Designing a nanobody against spermatogenesis-associated protein 4

The target is spermatogenesis-associated protein 4, an animal protein, and the sequence here may cover just one domain of it.

Target sequence: MLPREVLKWLQSLDLSLPIRNTRRDFSNGYLIAEIFSWYYPKEIQMHSFDNGTSIETKTGNWSIITRFFQRQEFVIPREEIEGTIHCKPAAAQLLVQRIYAILTNRK

The site is mostly helical. It centres on the stretch from Thr59 to Arg71, with Arg78 and Ile81 nearby. The binder is a 117-residue nanobody that faces this surface mainly with its CDR loops.

Starting nanobody: QVQLVESGGGLVQSGDSLRLSCTASGRTSGIAFMGWYRQAPGKRRELVADITNQGVPEYADSVKGRFTISRDNTKDTVYLQMNSLKPEDTAVYYCNAFDLDTMEKYWGKGTQVTVSS

Co-folded model of the target and the binder:
């Protein structure tokens, strides 16, 4: 379950999809890309991403996202990314909280 | 577990073209993107271009319009077509690959590109 401040932040971004199950809804990377598209519109453009559940969709989305993470030198634990892709418990919650900290300069 | 082998480097004159290739072998099923970095003497290694397994390219500003990256998914091979070469493009060019399943980066040994004026 995401902290209240993180949920308020996500709502402020007016994302295209509701977050009903954090583990599932972030798994394909589409919402992660959308979050970053608000902060890095030159680097992340949503026309490159698909909101689907196939392995091809997940792989394509996360390939772009992880390339972007490397370019920005964001320090994100491997297990948070890998766990989100594979719908592991708590992984997406930890990842989204870390992204919140990165993008809002909080600790 | 992944090996990268570059080829196609050499000595050319300003304005010439070269085509680099890089073939991945070993456990390649998790490779999410491949591409090229370069390093000139006394300089940091810098991105030149890369391409995702879905064909989405990215280029450094200094090479846009002159270089084209492409990928042959059936051979785990990427190509860098370098047109209108300049002396500033002189560097060792390194193939790079990223595996999404293991989060590991792989590097080739590099191939020298030298552009004389």
């Amino acid at each position: 379950m995401l902290p209240r401040e993180v949920l308020k932040w996500l709502q402020s971004l007016d994302l295209s999809l509701p977050i009903r199950n954090t583990r599932r809804d972030f798994s394909n990377g589409y919402l992660i890309a959308e979050i970053f598209s608000w902060y890095y519109p030159k680097e992340i453009q949503m026309h490159s991403f698909d909101n689907g559940t196939s392995i091809e969709t997940k792989t394509g989305n996360w390939s772009i996202i992880t390339r972007f993470f490397q370019r920005q030198e964001f320090v994100i634990p491997r297990e948070e990314i890998e766990g989100t892709i594979h719908c592991k418990p708590a992984a997406a919650q930890l990842l989204v909280q870390r992204i919140y900290a990165i993008l809002t300069n909080r600790k | 577990q992944v090996q990268l082998v570059e080829s196609g480097g050499g000595l050319v004159q300003s304005g010439d073209s070269l085509r680099l290739s890089c073939t991945a072998s070993g456990r390649t099923s998790g490779i999410a993107f491949m591409g090229w970095y370069r390093q000139a003497p006394g300089k940091r290694r810098e991105l030149v271009a890369d391409i995702t397994n879905q064909g989405v390219p990215e280029y450094a500003d200094s090479v846009k319009g002159r270089f084209t990256i492409s990928r042959d998914n059936t051979k785990d091979t990427v190509y860098l077509q370098m047109n209108s070469l300049k002396p500033e493009d002189t560097a060792v060019y390194y193939c790079n690959a990223f595996d999404l399943d293991t989060m590991e980066k792989y590097w080739g040994k590099g191939t020298q590109v030298t552009v004389s004026s």

Residues are numbered sequentially along each chain, without an antibody numbering scheme. All structures and all effects of the swaps come from a prediction model, and none is measured. Each design is built on the best design so far and compared with it.

Problem: Give me a call on swapping the nanobody's Thr52 to Ser in CDR2: keep, cut, or indifferent?

Solution: Cut; predicted binding worsens sharply. Thr52 rests against the target's Ser63, and with serine the model cannot place the nanobody reliably. Serine keeps the hydroxyl but lacks the methyl group, which suggests that the methyl fills space or steadies the loop.

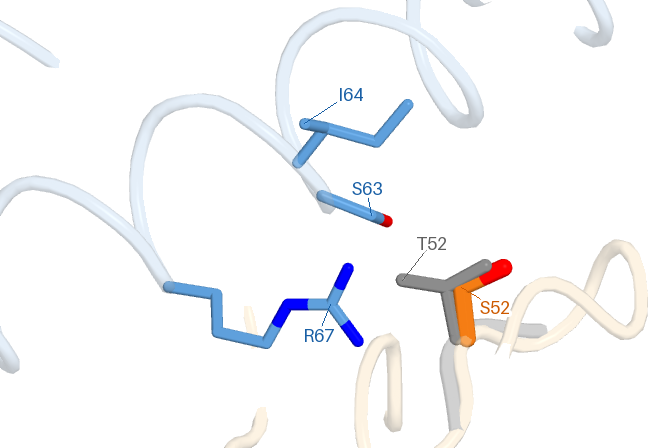
Thr52 to Ser, laid onto the earlier design's pose, with the old side chain gray, the new one orange and the target's Ser63, Ile64 and Arg67 blue. Throughout, dashed lines are the polar contacts of just the one model drawn; the text goes by what most predictions agree on, which may be fewer bonds.

Problem: What's the binding outcome of Leu100 to Met in CDR3?

Solution: A predicted improvement. Leucine touches the target's Trp62, Thr66 and Ile85, while methionine lies against Trp62 and reaches Thr59. An unbranched, flexible hydrophobic chain may follow this surface more easily. Met100 is carried forward.

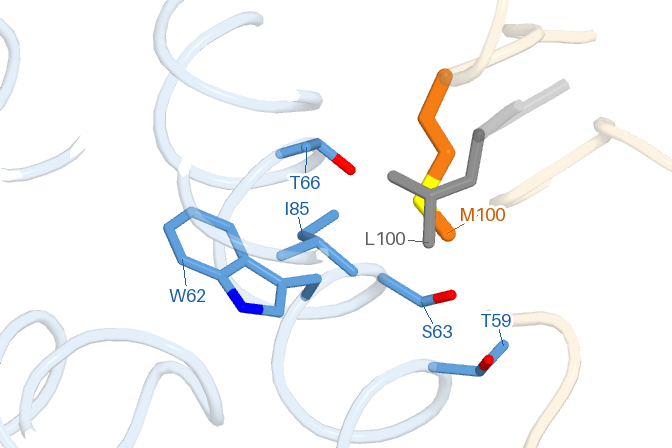
Leu100 to Met, with the target's Thr59, Trp62, Thr66 and Ile85.

Problem: Does Asn53 to Leu in CDR2 make this binder stickier to the target?

Solution: No, it is predicted to be about equally sticky. Asparagine hydrogen bonds to the target's Ser63, whereas leucine only grazes Thr59 and Ser63. That hydrogen bond seems dispensable, but leucine offers little in return here, so Asn53 stays.

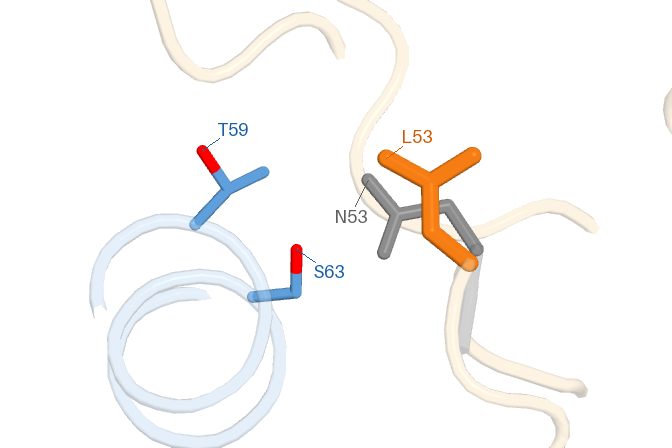
Asn53 to Leu, with the target's Thr59 and Ser63.

Problem: Is complex formation favoured or disfavoured by Gln54 to Pro in CDR2?

Solution: Favoured, the model predicts. Glutamine touches the target's Gly60, and proline keeps that contact while adding Ile64. Glycine has no side chain, so a compact nonpolar ring can sit close to the helix there. Next door, the nanobody's Asn53 trades its hydrogen bond to Ser63 for simple packing. Pro54 joins the best design so far.

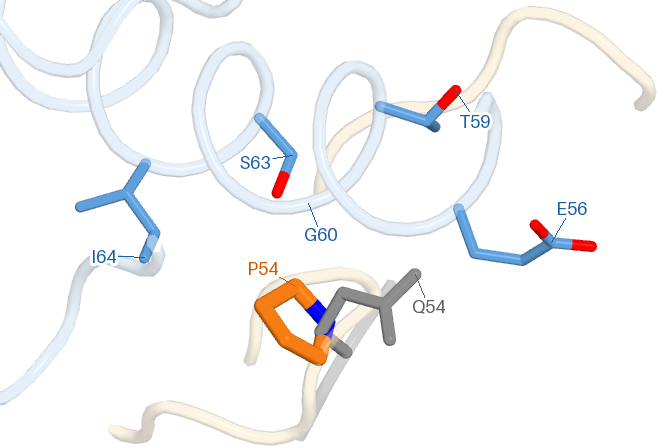
Gln54 to Pro, with the target's Gly60, Ser63 and Ile64.

Problem: Keep, cut, or indifferent on Phe33 to Asp in CDR1?

Solution: Cut; computed binding is far worse. The phenyl ring lies against the target's Arg67 and Gln70, and aspartate leaves the model without a trustworthy complex. An acid beside an arginine sounds attractive, but this position probably needs the broad face of a ring more than a charge.

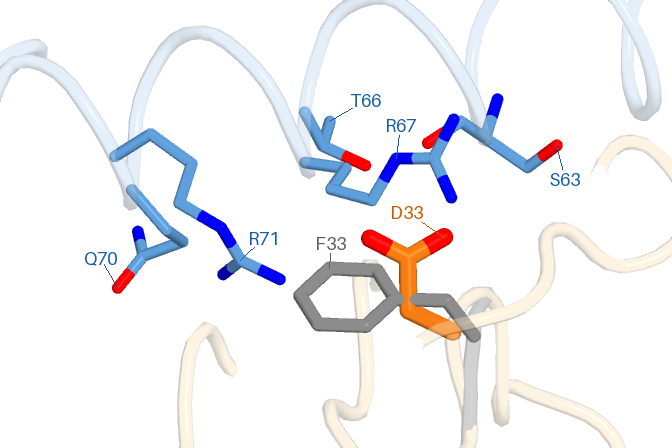
Phe33 to Asp, laid onto the earlier design's pose, with the target's Arg67 and Gln70.

Problem: What does Met100 to Phe in CDR3 do to binding?

Solution: A predicted reduction, so Met100 stays. Methionine at this stage touches the target's Thr59, Trp62 and Thr66. Phenylalanine keeps Thr66 but leaves the others for Ile81 and a backbone hydrogen bond to Arg78. The nanobody's framework Leu47 also loses touch with Arg71, as does Asn53 with Ser63. The rigid ring may fit poorly beside Trp62 and shift the binder.

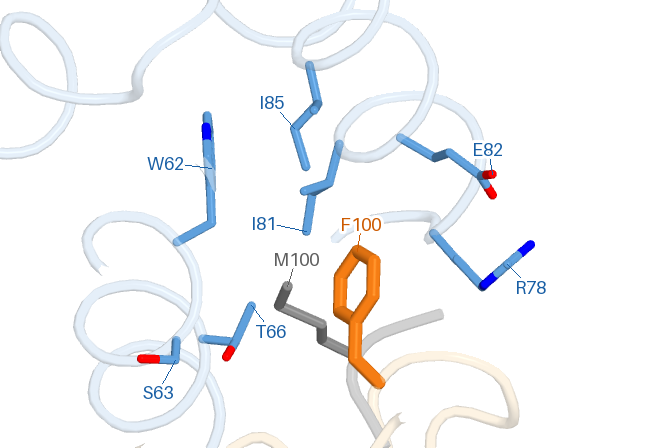
Met100 to Phe, with the target's Trp62, Thr66, Arg78 and Ile81.

Problem: Is the binder stickier with Phe98 to His in CDR3?

Solution: No, it is modelled as much less sticky, and the swap is dropped. Phenylalanine presses against the target's Gln70, which histidine hardly reaches. Histidine is aromatic too, but smaller and more polar, so size and hydrophobicity are probably what count.

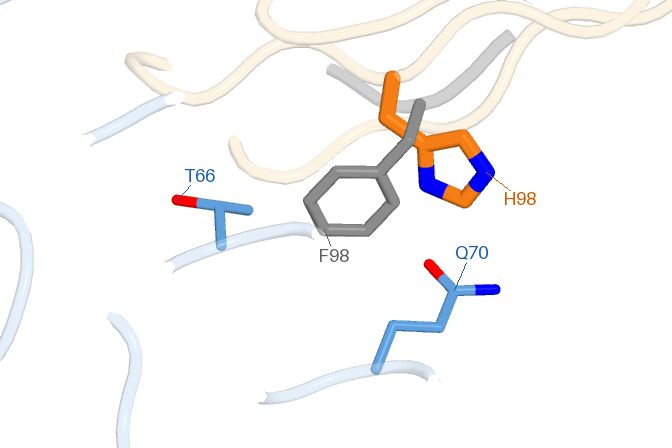
Phe98 to His, with the target's Thr66 and Gln70.

Problem: Do Ile51 to Leu and Pro54 to Ala, together in CDR2, favour or disfavour the complex?

Solution: Neither; predicted formation is about the same, and the pair is left behind. Either residue at 51 only brushes the target's Arg67. Alanine at 54 keeps proline's contacts with Gly60 and Ile64, though Asn53 stops packing against Ser63 and Glu58 against Arg67. Being small and nonpolar may be enough at 54, but the pairing could hide offsetting effects.

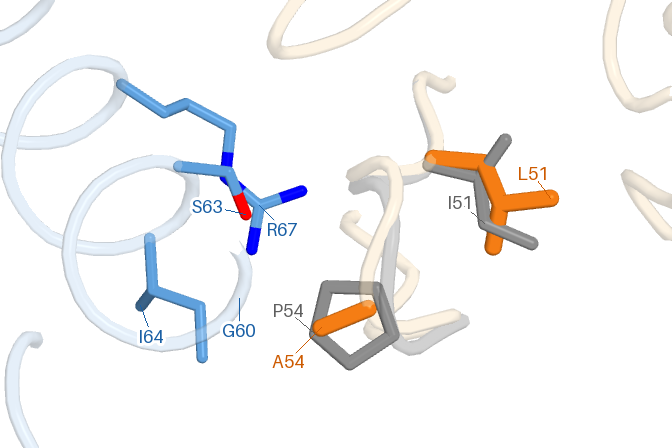
Ile51 to Leu and Pro54 to Ala, with the target's Gly60, Ile64 and Arg67.

Problem: What's your call on Asp50 to Glu in CDR2: keep, cut, or indifferent?

Solution: Cut; predicted binding falls steeply. Aspartate forms salt bridges with the target's Arg67 and Arg71, which lie a helical turn apart. Glutamate pairs only with Arg71, and the nanobody's Leu47 loses its contact with that arginine. The charge is unchanged, so the extra methylene likely puts it in a poorer position.

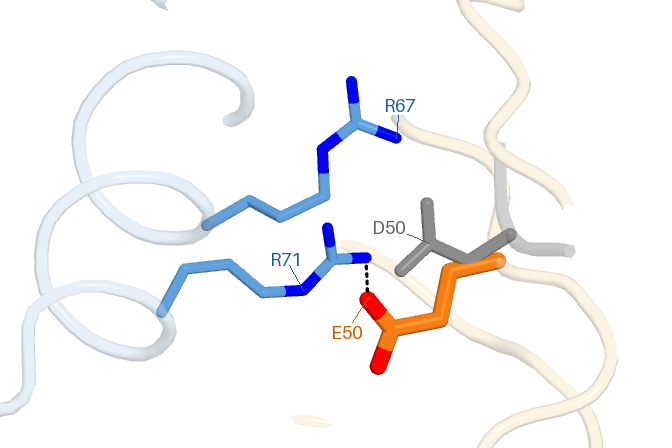
Asp50 to Glu, with the target's Arg67 and Arg71.

Problem: What's the binding outcome of Asp50 to Thr plus Val56 to Asp in CDR2?

Solution: A large predicted reduction, and neither swap is kept. Before, Asp50 pairs with the target's Arg67 and Arg71, while Val56 touches Ile64 and hydrogen bonds to Arg67 through the backbone. Afterwards, no dependable arrangement emerges. Removing the acid from the arginines could hurt, as could putting a charge beside Ile64, and this design cannot separate the two.

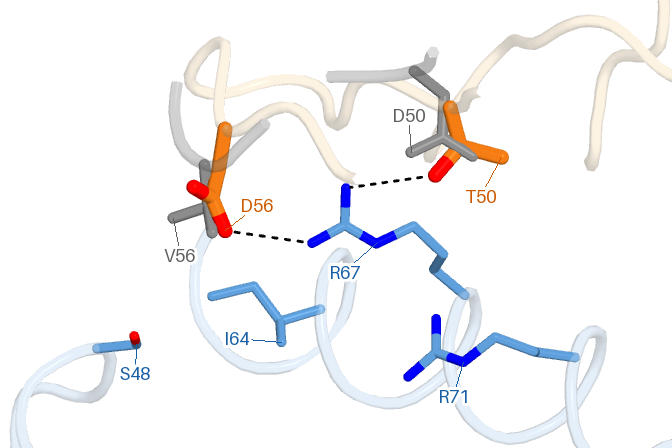
Asp50 to Thr and Val56 to Asp, with the target's Ile64, Arg67 and Arg71.

Problem: Do Asn53 to Ser in CDR2 and Met100 to Leu in CDR3 make the binder stickier?

Solution: No, far less sticky by the model's estimate, so both are dropped. Serine hydrogen bonds to the target's Ser63, where asparagine simply leans on it. Leucine returns to Trp62, Thr66 and Ile85, giving up Thr59. Undoing the earlier methionine gain plausibly contributes, but the contacts don't explain so large a fall, and neither swap can be blamed alone.

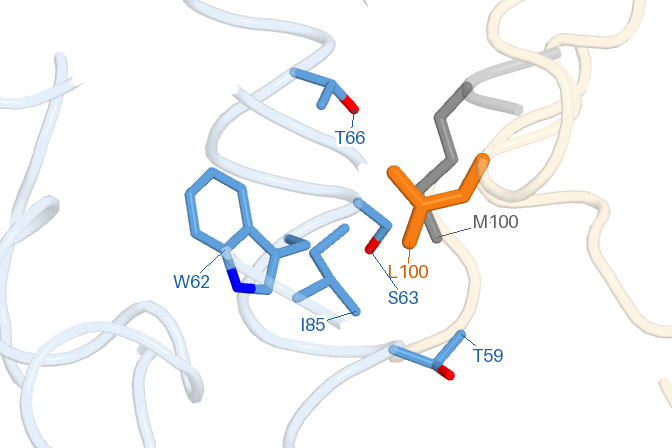
Met100 to Leu, with the target's Thr59, Trp62, Thr66 and Ile85.

Problem: With Pro54 now in place, is the complex favoured or disfavoured by Asn53 to Leu?

Solution: Favoured in the prediction, and Leu53 is carried forward. Asparagine rests against the target's Ser63. Leucine settles against both Thr59 and Ser63 and adds a backbone hydrogen bond to Ser63, although Leu47 slips away from Arg71. This swap made no difference beside Gln54, so proline may shape the loop in a way that brings leucine onto the helix. A neutral swap can be worth revisiting once its neighbour changes.

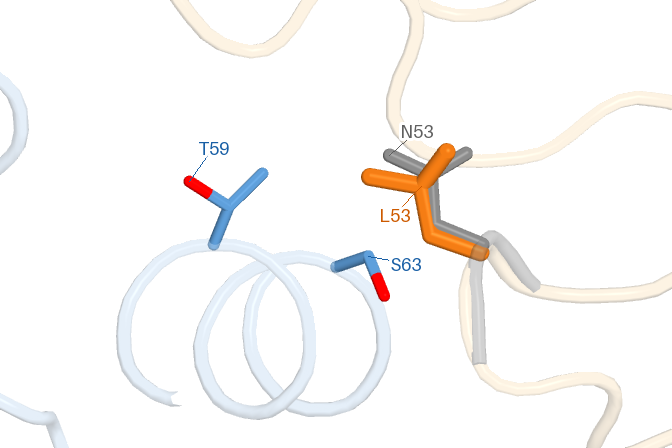
Asn53 to Leu, with the target's Thr59 and Ser63.

Problem: Keep, cut, or indifferent on Thr102 to Asp in CDR3?

Solution: Indifferent; predicted binding is flat, and Thr102 stays. Both residues make only glancing contact with the target's Arg78, and no salt bridge forms. The nanobody's Ala32 gains a backbone hydrogen bond to Ser63 with no evident benefit. An opposite charge nearby seems to do little unless the groups actually meet.

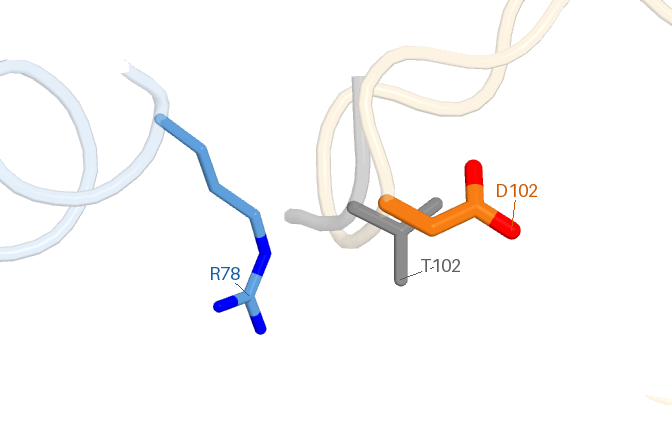
Thr102 to Asp, with the target's Arg78.

Problem: How does binding respond to Phe33 to Tyr in CDR1?

Solution: No meaningful shift is predicted, so Phe33 remains. Tyrosine still lies against the target's Arg67, though it loses phenylalanine's contact with Gln70. Set beside the aspartate result, this suggests that a ring on Arg67 is the important feature and the hydroxyl is merely tolerated.

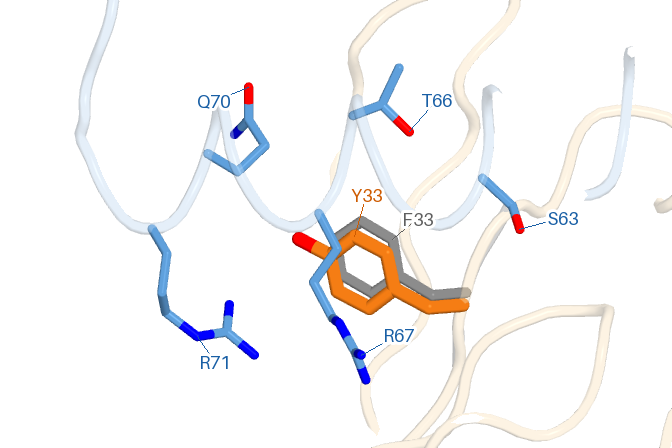
Phe33 to Tyr, with the target's Arg67 and Gln70.

Problem: Does Pro54 to Glu in CDR2 make this binder stickier?

Solution: No, it is expected to be much less sticky, and Pro54 stays. Glutamate keeps the target's Gly60 but loses Ile64. The nanobody's Leu53 comes off Ser63, hydrogen bond included, and Val56 leaves Ile64, while Leu47 regains Arg71. A long, charged side chain appears to unseat this part of the loop, in keeping with proline's advantage over glutamine.

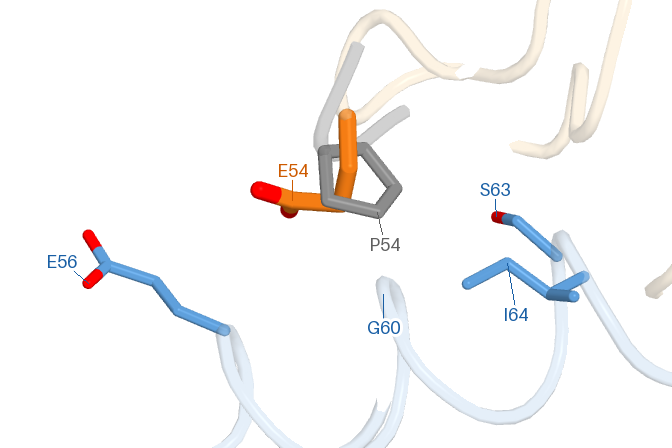
Pro54 to Glu, with the target's Glu56, Gly60, Ser63 and Ile64.

Problem: With Leu53 now present, does Asp50 to Glu favour or disfavour complex formation?

Solution: The model strongly disfavours it, and Asp50 stays. Glutamate keeps the salt bridge to the target's Arg71. This time it also touches Arg67 and makes a backbone hydrogen bond with it, but aspartate's salt bridge to Arg67 is again missing. That charge pairing looks hard to replace.

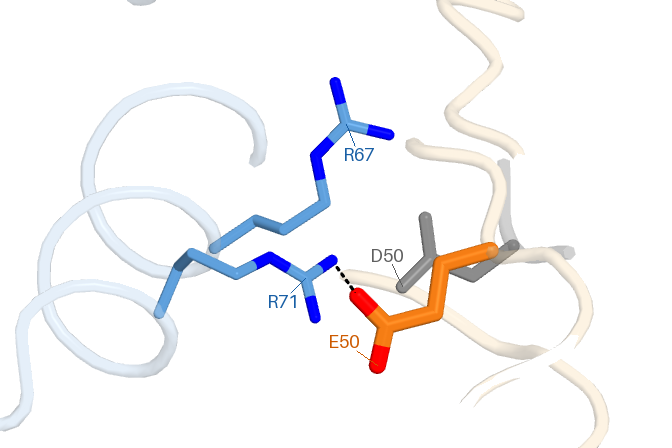
Asp50 to Glu, with the target's Arg67 and Arg71.

Problem: Give me a call on Pro57 to Ile with Glu58 to Asp in CDR2: keep, cut, or indifferent?

Solution: Keep; predicted binding improves. Position 57 only skims the target's Arg67 with either residue. Glu58 touches Arg67 and forms salt bridges with it and Arg71, whereas Asp58 packs and pairs with Arg71 alone. The shorter acid may sit more comfortably, or losing proline may relax the backbone. The contacts don't settle it, so the credit belongs to the pair.

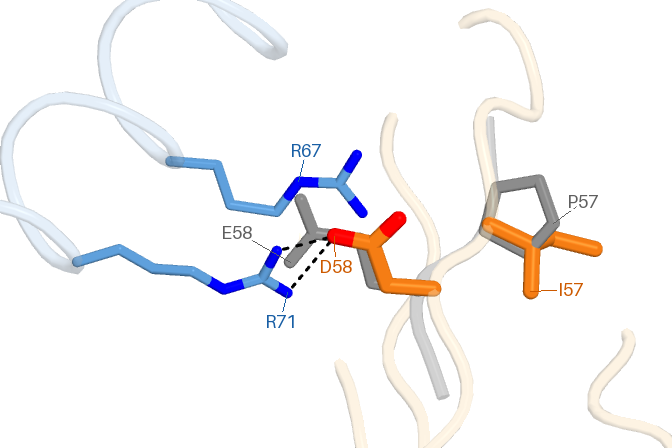
Pro57 to Ile and Glu58 to Asp, with the target's Arg67 and Arg71.

That design is the best overall, combining Asn53 to Leu, Gln54 to Pro, Pro57 to Ile, Glu58 to Asp and Leu100 to Met. Its interface is modelled with confidence, and its predicted binding is far better than the starting nanobody's.

Final nanobody: QVQLVESGGGLVQSGDSLRLSCTASGRTSGIAFMGWYRQAPGKRRELVADITLPGVIDYADSVKGRFTISRDNTKDTVYLQMNSLKPEDTAVYYCNAFDMDTMEKYWGKGTQVTVSS

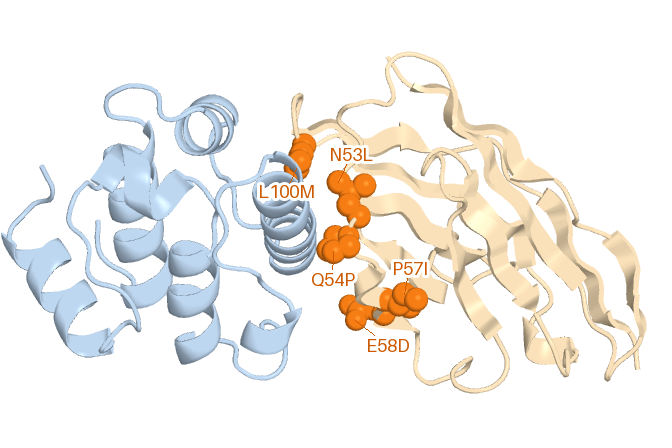
The whole final complex, with the target pale blue, the binder pale orange and the side chains that differ from the start as orange spheres.

So what does this target want? At its Arg67 and Arg71, the predictions favour a short acid, the nanobody's Asp50, that pairs with both, supported by Asp58 on Arg71. Around the target's Arg67 and Gln70 they favour large aromatic rings: Phe or Tyr at binder position 33, and Phe at 98.

Along the target's Thr59 to Ile64, they favour close, largely nonpolar contact. That means Thr at 52, a compact residue such as Pro at 54, Leu at 53 when proline is beside it, and flexible Met at 100 against Thr59 and Trp62. Val56 also sits on the target's Ile64, though it is never changed alone.

The predictions argue against Glu at 50 or 54, Ser at 52, Asp at 33, His at 98 and Phe at 100. Even a conservative swap can be costly here, and an added acid is no sure gain just because an arginine is close by.